# Side-chain changes in a minibinder against ribosomal protein uS8

Target, small ribosomal subunit protein uS8: MRLDPLSDALSAIKNAEMVGKKEIYVSPTSKVLGHTLRILKEYGYIEDYEYIENHRGGIYKIMLRGRIHNIGRVKPPIPVKWREIELLERRFLPAYTMGLLIITTPKGILSNEEAKKERIGGRIIAYVY

Starting minibinder, 63 residues: QEISDEALDRFLDRWEDLLEAARSGRSERAEEFAPIFDDPDDAGVDLYNALFEREMREFFAEQ

Predicted starting complex, target first:
């Protein structure tokens, strides 16, 4: 059984988008992965996702829409204050207003835009564009 | 300083579990984390990141 649900899922999404697949299944699941998928759906990077209980750690069905050019983790996670988020956007993302940073914060796992709206910092753990 | 994807994923899940347990008061460590949850400013985020760094350091020392 794999012990890196986030890393595996991000790679699977990237590979599936590269070949134009419309859906994939990833398992096992994790809280961090679930929060990441919520953000991807909310910003239109994936069409939808669905949790499927298999009593062995769960499965996410992920419905893709061909909008992800790249997705990856930030290793090691980078501390950021909310005023610094736009500087880090330029470091990881290809253009102004394109893409997302995924940030763990005291208020939960948020996108870069959610974190700026909440005026809260944390640590950057992933990027999408 | 290379960290494995597997170890980092395990740590991130542990971290989110610690935050959830502390936020809900279900952890003997809830008092330690409490200052980061109540409408944090820059100082609260500094504490958050210091706790994150300490927990990560301890986790990887056990590996």
């Amino acid at each position: 059984m794999r012990l890196d649900p986030l890393s595996d899922a991000l790679s699977a999404i990237k590979n599936a988008e590269m070949v134009g697949k419309k859906e994939i299944y990833v398992s096992p699941t994790s809280k961090v992965l679930g929060h990441t998928l919520r953000i991807l759906k909310e910003y239109g990077y994936i069409e939808d996702y669905e949790y499927i209980e298999n009593h062995r750690g769960g499965i996410y069905k992920i419905m893709l829409r061909g909008r992800i050019h790249n997705i990856g983790r930030v290793k090691p996670p980078i501390p950021v204050k909310w005023r610094e988020i736009e500087l880090l956007e330029r470091r990881f993302l290809p253009a102004y207003t394109m893409g997302l940073l995924i940030i763990t914060t005291p208020k939960g796992i948020l996108s870069n835009e959610e974190a700026k709206k909440e005026r809260i910092g944390g640590r950057i753990i992933a990027y999408v564009y | 300083q290379e960290i494995s994807d597997e170890a980092l994923d395990r740590f991130l899940d542990r971290w989110e579990d610690l935050l959830e347990a502390a936020r809900s008061g279900r952890s003997e460590r809830a008092e330690e984390f409490a200052p980061i949850f109540d409408d944090p400013d820059d100082a609260g985020v500094d504490l958050y990141n210091a706790l994150f760094e300490r927990e990560m350091r301890e986790f990887f020392a056990e590996q």

The site on uS8 combined basic side chains (K31, R73, K75, K81, R83 and R123) with nonpolar patches around V32, P77, P106 and I125. The binder's acidic first helix ran from target K75 and R73 across to K31. Its third helix lay against the target stretch from P77 to R83 and the loops carrying P106 and G121.

All structures and binding effects described here were computed, and none was measured.

## D5S

Modeling suggested that, upon D5S, the binder lost affinity for the target. In the first helix, D5 had formed salt bridges with target R73 and K75 and rested against S7. Serine kept only a hydrogen bond to K75, probably a poor substitute for a negative charge between basic residues. The starting design remained the current lead.

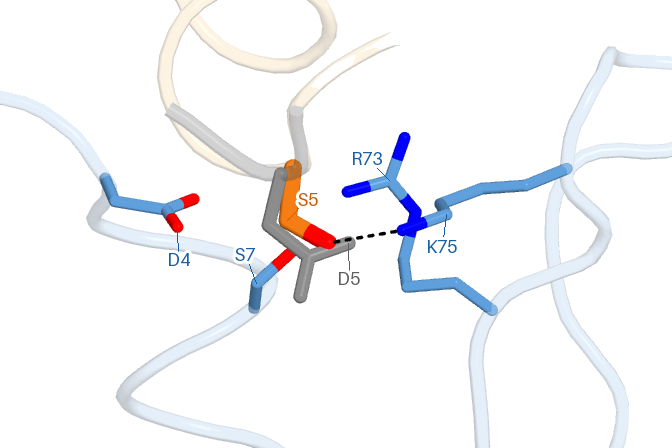
D5S beside target D4, S7, R73 and K75, with the old side chain in gray, the new one in orange and target residues in blue. Here and below, any dashes link polar atoms that lie close in one sampled model; only those that persist from model to model count as bonds in the text.

## F52Q

With F52Q applied, predicted binding was greatly reduced. The F52 ring, on the third helix, had lain against target P77 and R123. Glutamine still touched R123 and hydrogen-bonded to it, but left P77, while binder D5 lost its hold on target R73. A polar amide presumably could not replace a flat nonpolar face against the proline.

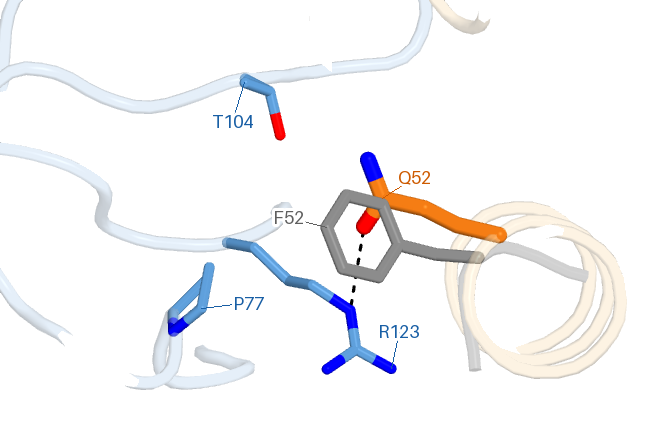
F52Q with target P77, T104 and R123.

## D13E

With D13E in place, computed binding was stronger than for the current lead. Midway along the first helix, D13 had only grazed target S30, K31 and V32. Glutamate settled against them, hydrogen-bonding to S30 and to the backbone of K31 and V32. The extra methylene apparently let the carboxylate reach the start of a target helix, where exposed amides welcome a negative charge. This variant became the current lead.

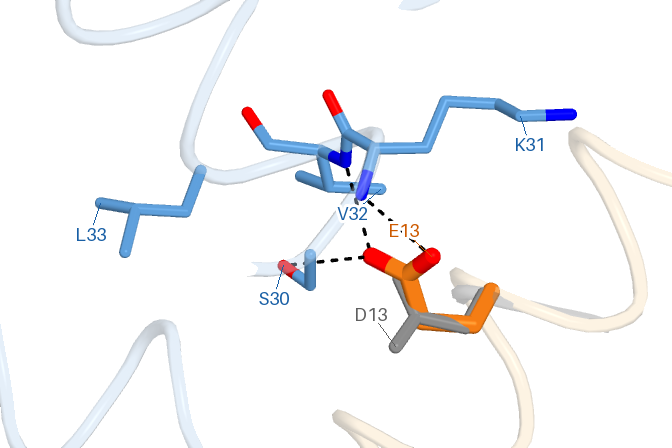
D13E with target S30, K31, V32 and L33.

## I3E/E13R/L19F

Modeling suggested that, upon I3E/E13R/L19F, the binder lost a great deal of affinity. Arginine at 13 gave up the hydrogen bonds to target S30, K31 and V32, and E3, in the N-terminal loop, lost the backbone bond that I3 had made to target K75. F19 gained contact with target P106, but binder D17 lost its salt bridge to target K31. The charge reversal at 13 was a plausible cause, though it was not tested alone.

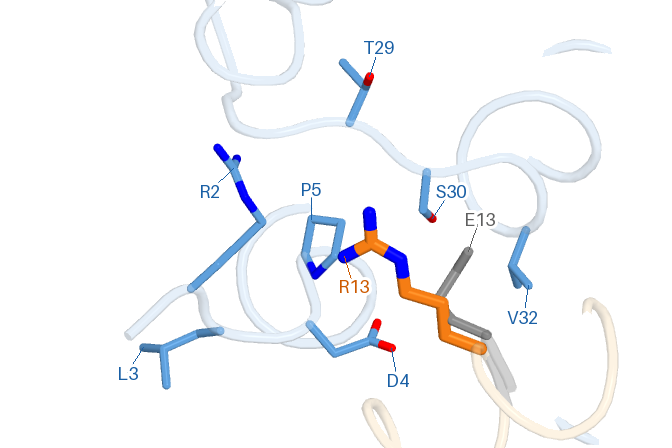
E13R with target L3, D4, P5, T29, S30 and V32.

## F52A

With F52A applied, binding was predicted to fall sharply. Alanine no longer reached target P77 and scarcely met R123, and binder E16 lost its contacts with target K31 and T104. Taken with the glutamine result, this suggested that position 52 needed a broad nonpolar surface spanning P77 and R123.

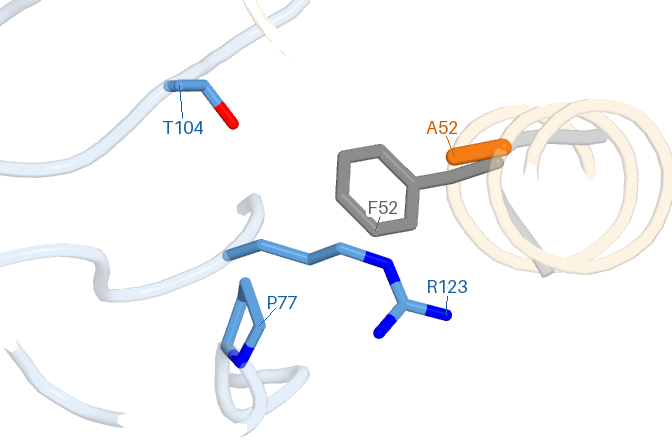
F52A with target P77, T104 and R123.

## D17S/N49T/F52M

With D17S/N49T/F52M in place, modeled binding was far weaker than for the current lead. S17 replaced the salt bridge to target K31 with a hydrogen bond. T49 stayed against target P79 but lacked asparagine's side-chain bonds to R123 and the G122 backbone. M52 touched target T104 and R123 yet missed P77, like the earlier replacements there. That fitted a preference for the ring, although the damage could not be apportioned among the changes.

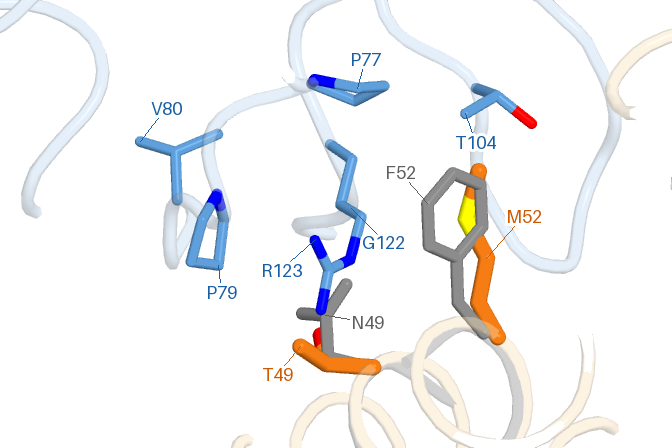
N49T and F52M with target P77, P79, T104, G122 and R123.

## V45D

Modeling suggested that, upon V45D, the binder roughly retained its affinity. Early in the third helix, V45 had simply rested on target G121. Aspartate kept that contact, met K81 and hydrogen-bonded to the backbone of W82 and G121. The cost of stripping water from a carboxylate may have offset the new bonds. The D13E design remained the current lead.

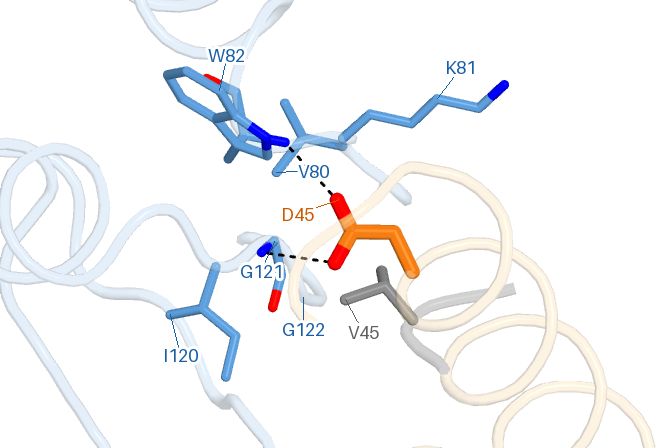
V45D with target K81, W82, I120 and G121.

## E6H/D9S/D17E

With E6H/D9S/D17E applied, predicted binding was reduced. H6 stayed against target L3 and D4. Binder D9, despite lying near the like-charged target D4, had bonded to the backbone of L6 and S7 and formed a salt bridge with R73; serine offered only hydrogen bonds to D4 and R73. E17 lost the salt bridge to target K31 even though it kept its charge. Either lost ion pair could have contributed.

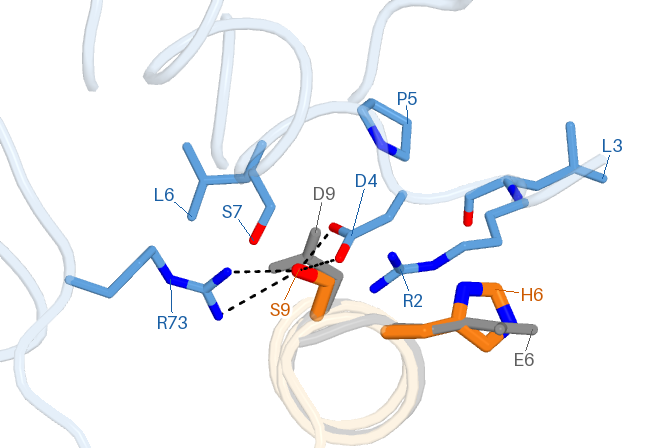
D9S and E6H with target L3, D4, L6, S7 and R73.

## Y48F

With Y48F in place, computed binding was about the same as for the current lead. Removing the hydroxyl from this third-helix residue cost the hydrogen bonds to target T104 and T105, but the ring stayed seated against T104, T105, P106 and G122. Binder W15 also picked up a bond to T104, perhaps compensating. The change was not kept.

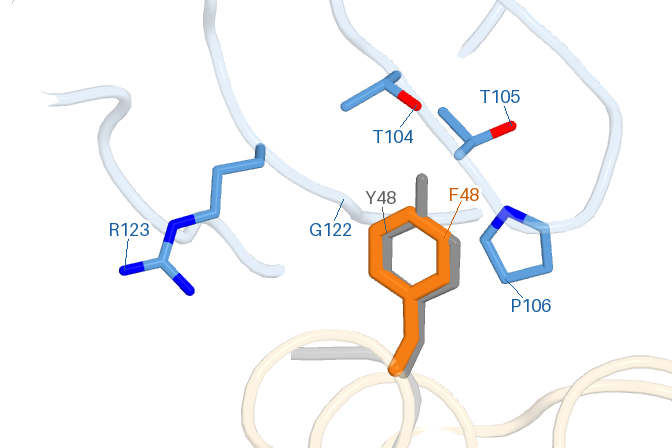
Y48F with target T104, T105, P106 and G122.

## E2D

Modeling suggested that, upon E2D, affinity was essentially unchanged. Neither acid made a lasting contact with the target from this position in the N-terminal loop, so shortening the side chain had little to disturb. The current lead kept E2.

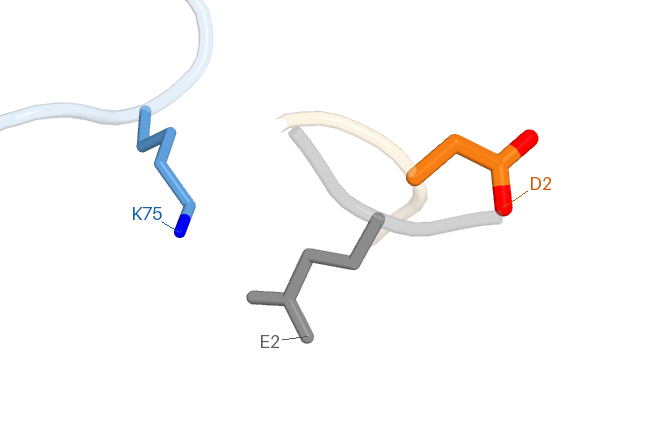
E2D with target K75.

## E13D/D42N/E53S

With E13D/D42N/E53S applied, binding was expected to be much reduced. Back at aspartate, position 13 held only a bond to the target V32 backbone. In the third helix, N42 lost what had been a marginal contact with target K81 and W82, and S53 exchanged the salt bridge to target R123 for a hydrogen bond. Undoing D13E probably accounted for part of the drop, and removing negative charge opposite a basic surface may have added to it.

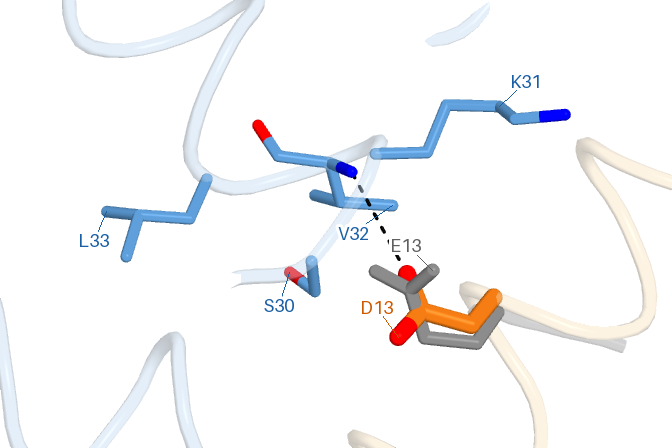
E13D with target S30, K31, V32 and L33.

## E6I/E13P/D42M

With E6I/E13P/D42M in place, predicted binding was far weaker than for the current lead. The binder could not be placed reliably on the target, so there were no new contacts to interpret. Proline at 13 removed the carboxylate that had engaged target S30, K31 and V32 and may have distorted the first helix, but that explanation rested on general chemistry.

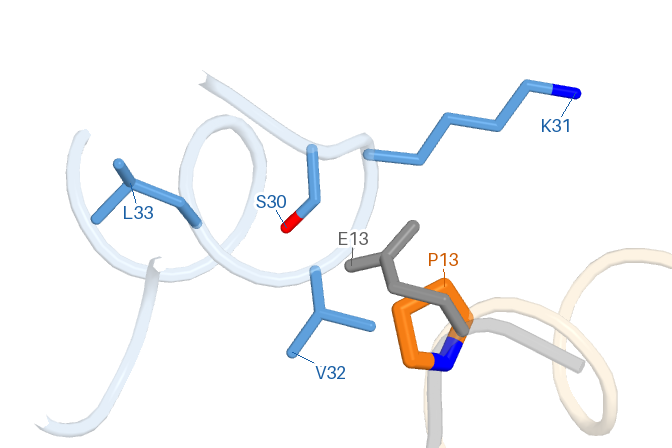
E13P with target S30, K31, V32 and L33.

## E16L/D17S/V45Q

Modeling suggested that, upon E16L/D17S/V45Q, the binder kept about the same affinity. L16 gave up a hydrogen bond to target T104 but lay against V32 as well as K31 and I109. S17 again traded its salt bridge with target K31 for a hydrogen bond, while Q45 left target G121 for K81 and the W82 backbone. Gains and losses may have balanced, and none of these changes was carried forward.

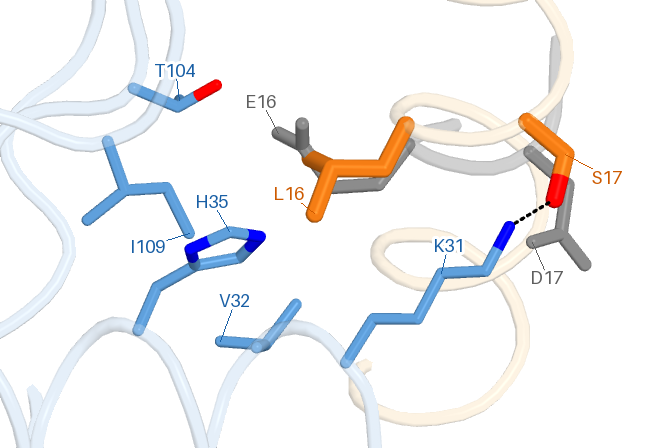
E16L and D17S with target K31, V32, T104 and I109.

## D41G/V45D/E53D

With D41G/V45D/E53D applied, predicted binding was enhanced. D45 again met target K81 and bonded to the backbone of W82 and G121, and D53 preserved the salt bridge to target R123. G41, in the loop before the third helix, just brushed target W82, where aspartate had made no stable contact.

V45D alone had been neutral, so the gain seemed to require at least one of its companions. Glycine may have relaxed the loop or eased repulsion among the binder's neighboring acids, but the contacts did not settle this. The variant became the current lead.

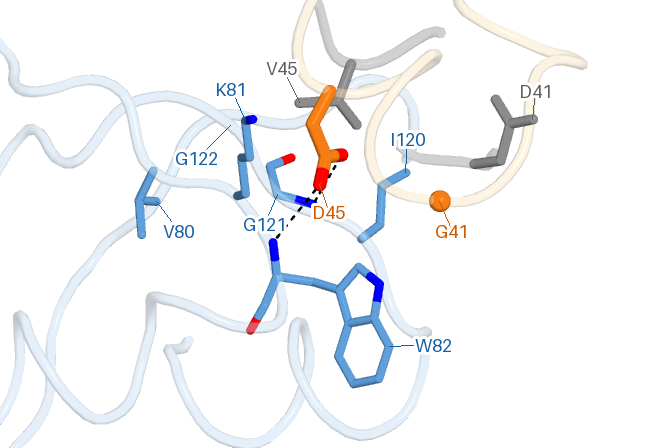
V45D and D41G with target K81, W82, I120 and G121.

## Y48F on the D13E/D41G/V45D/E53D background

With Y48F in place on this background, modeled binding was about the same as for the current lead. As before, the ring kept its seat, the hydroxyl's bonds to target T104 and T105 disappeared, and binder W15 bonded to T104. The hydroxyl again looked dispensable, but its removal brought no advantage and tyrosine stayed.

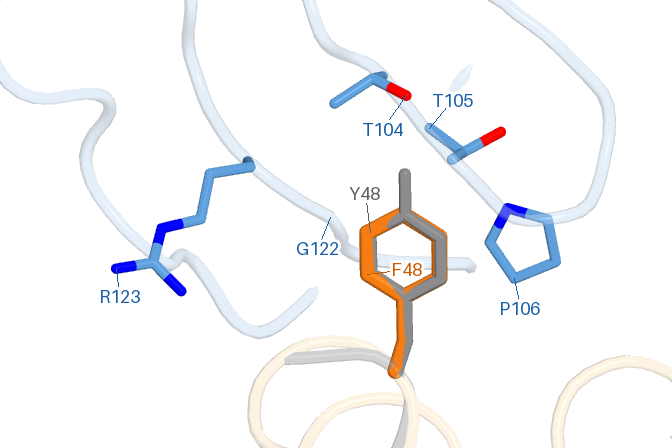
Y48F with target T104, T105, P106, G122 and R123.

## D45E/Y48F/N49D

Modeling suggested that, upon D45E/Y48F/N49D, the binder retained its affinity. E45 reproduced aspartate's contacts with target K81, W82 and G121, and F48 behaved as it had alone. D49 exchanged asparagine's hydrogen bonds and its contact with target P79 for a salt bridge to R123, which may have been an even trade. The current lead was unchanged.

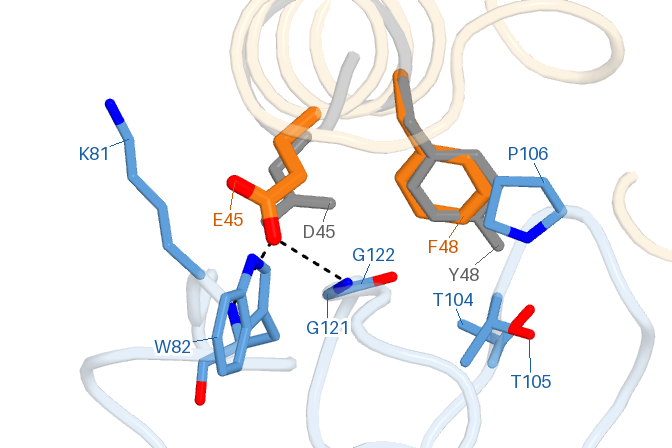
Y48F and D45E with target K81, W82, T104, P106 and G121.

## The final design: D13E/D41G/V45D/E53D

The best design carried D13E/D41G/V45D/E53D. It was predicted to bind more strongly than the starting design, and its interface was modeled with confidence.

Final sequence: QEISDEALDRFLERWEDLLEAARSGRSERAEEFAPIFDDPGDAGDDLYNALFDREMREFFAEQ

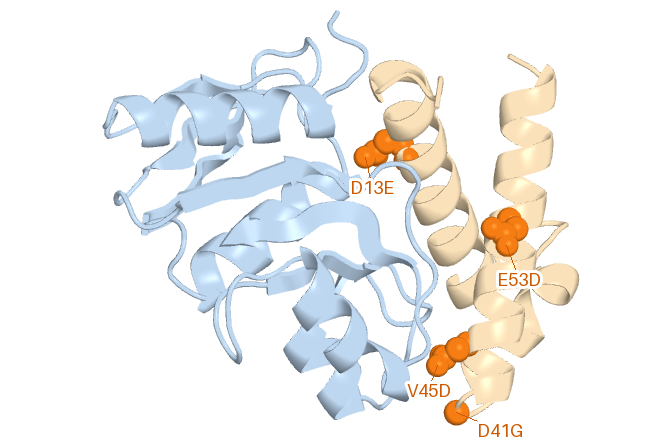
The final complex, with the target in pale blue, the binder in pale orange and the side chains that differ from the start as orange spheres.

## What uS8 wants from a binder

The predictions favored acidic side chains placed to meet the target's basic residues and exposed backbone. On the first helix, the clearest cases were aspartate at 5, between target R73 and K75, and glutamate at 13, long enough to engage target S30, K31 and V32. Binder D9 and D17 paired with target R73 and K31, respectively, though both were changed only in combinations, and serine at 17 was tolerated in one.

On the third helix, the models favored phenylalanine at 52 across target P77 and R123, and accepted either tyrosine or phenylalanine at 48 against target T104 to P106. Asparagine at 49 served target R123, as did aspartate in one combination. Glycine at 41 with aspartates at 45 and 53 was favored as a set.

The predictions argued against serine at 5, a shorter acid at 13, and a small or polar residue at 52. Arginine or proline at 13 and methionine at 52 also looked worth avoiding, with the caveat that each appeared only alongside other changes.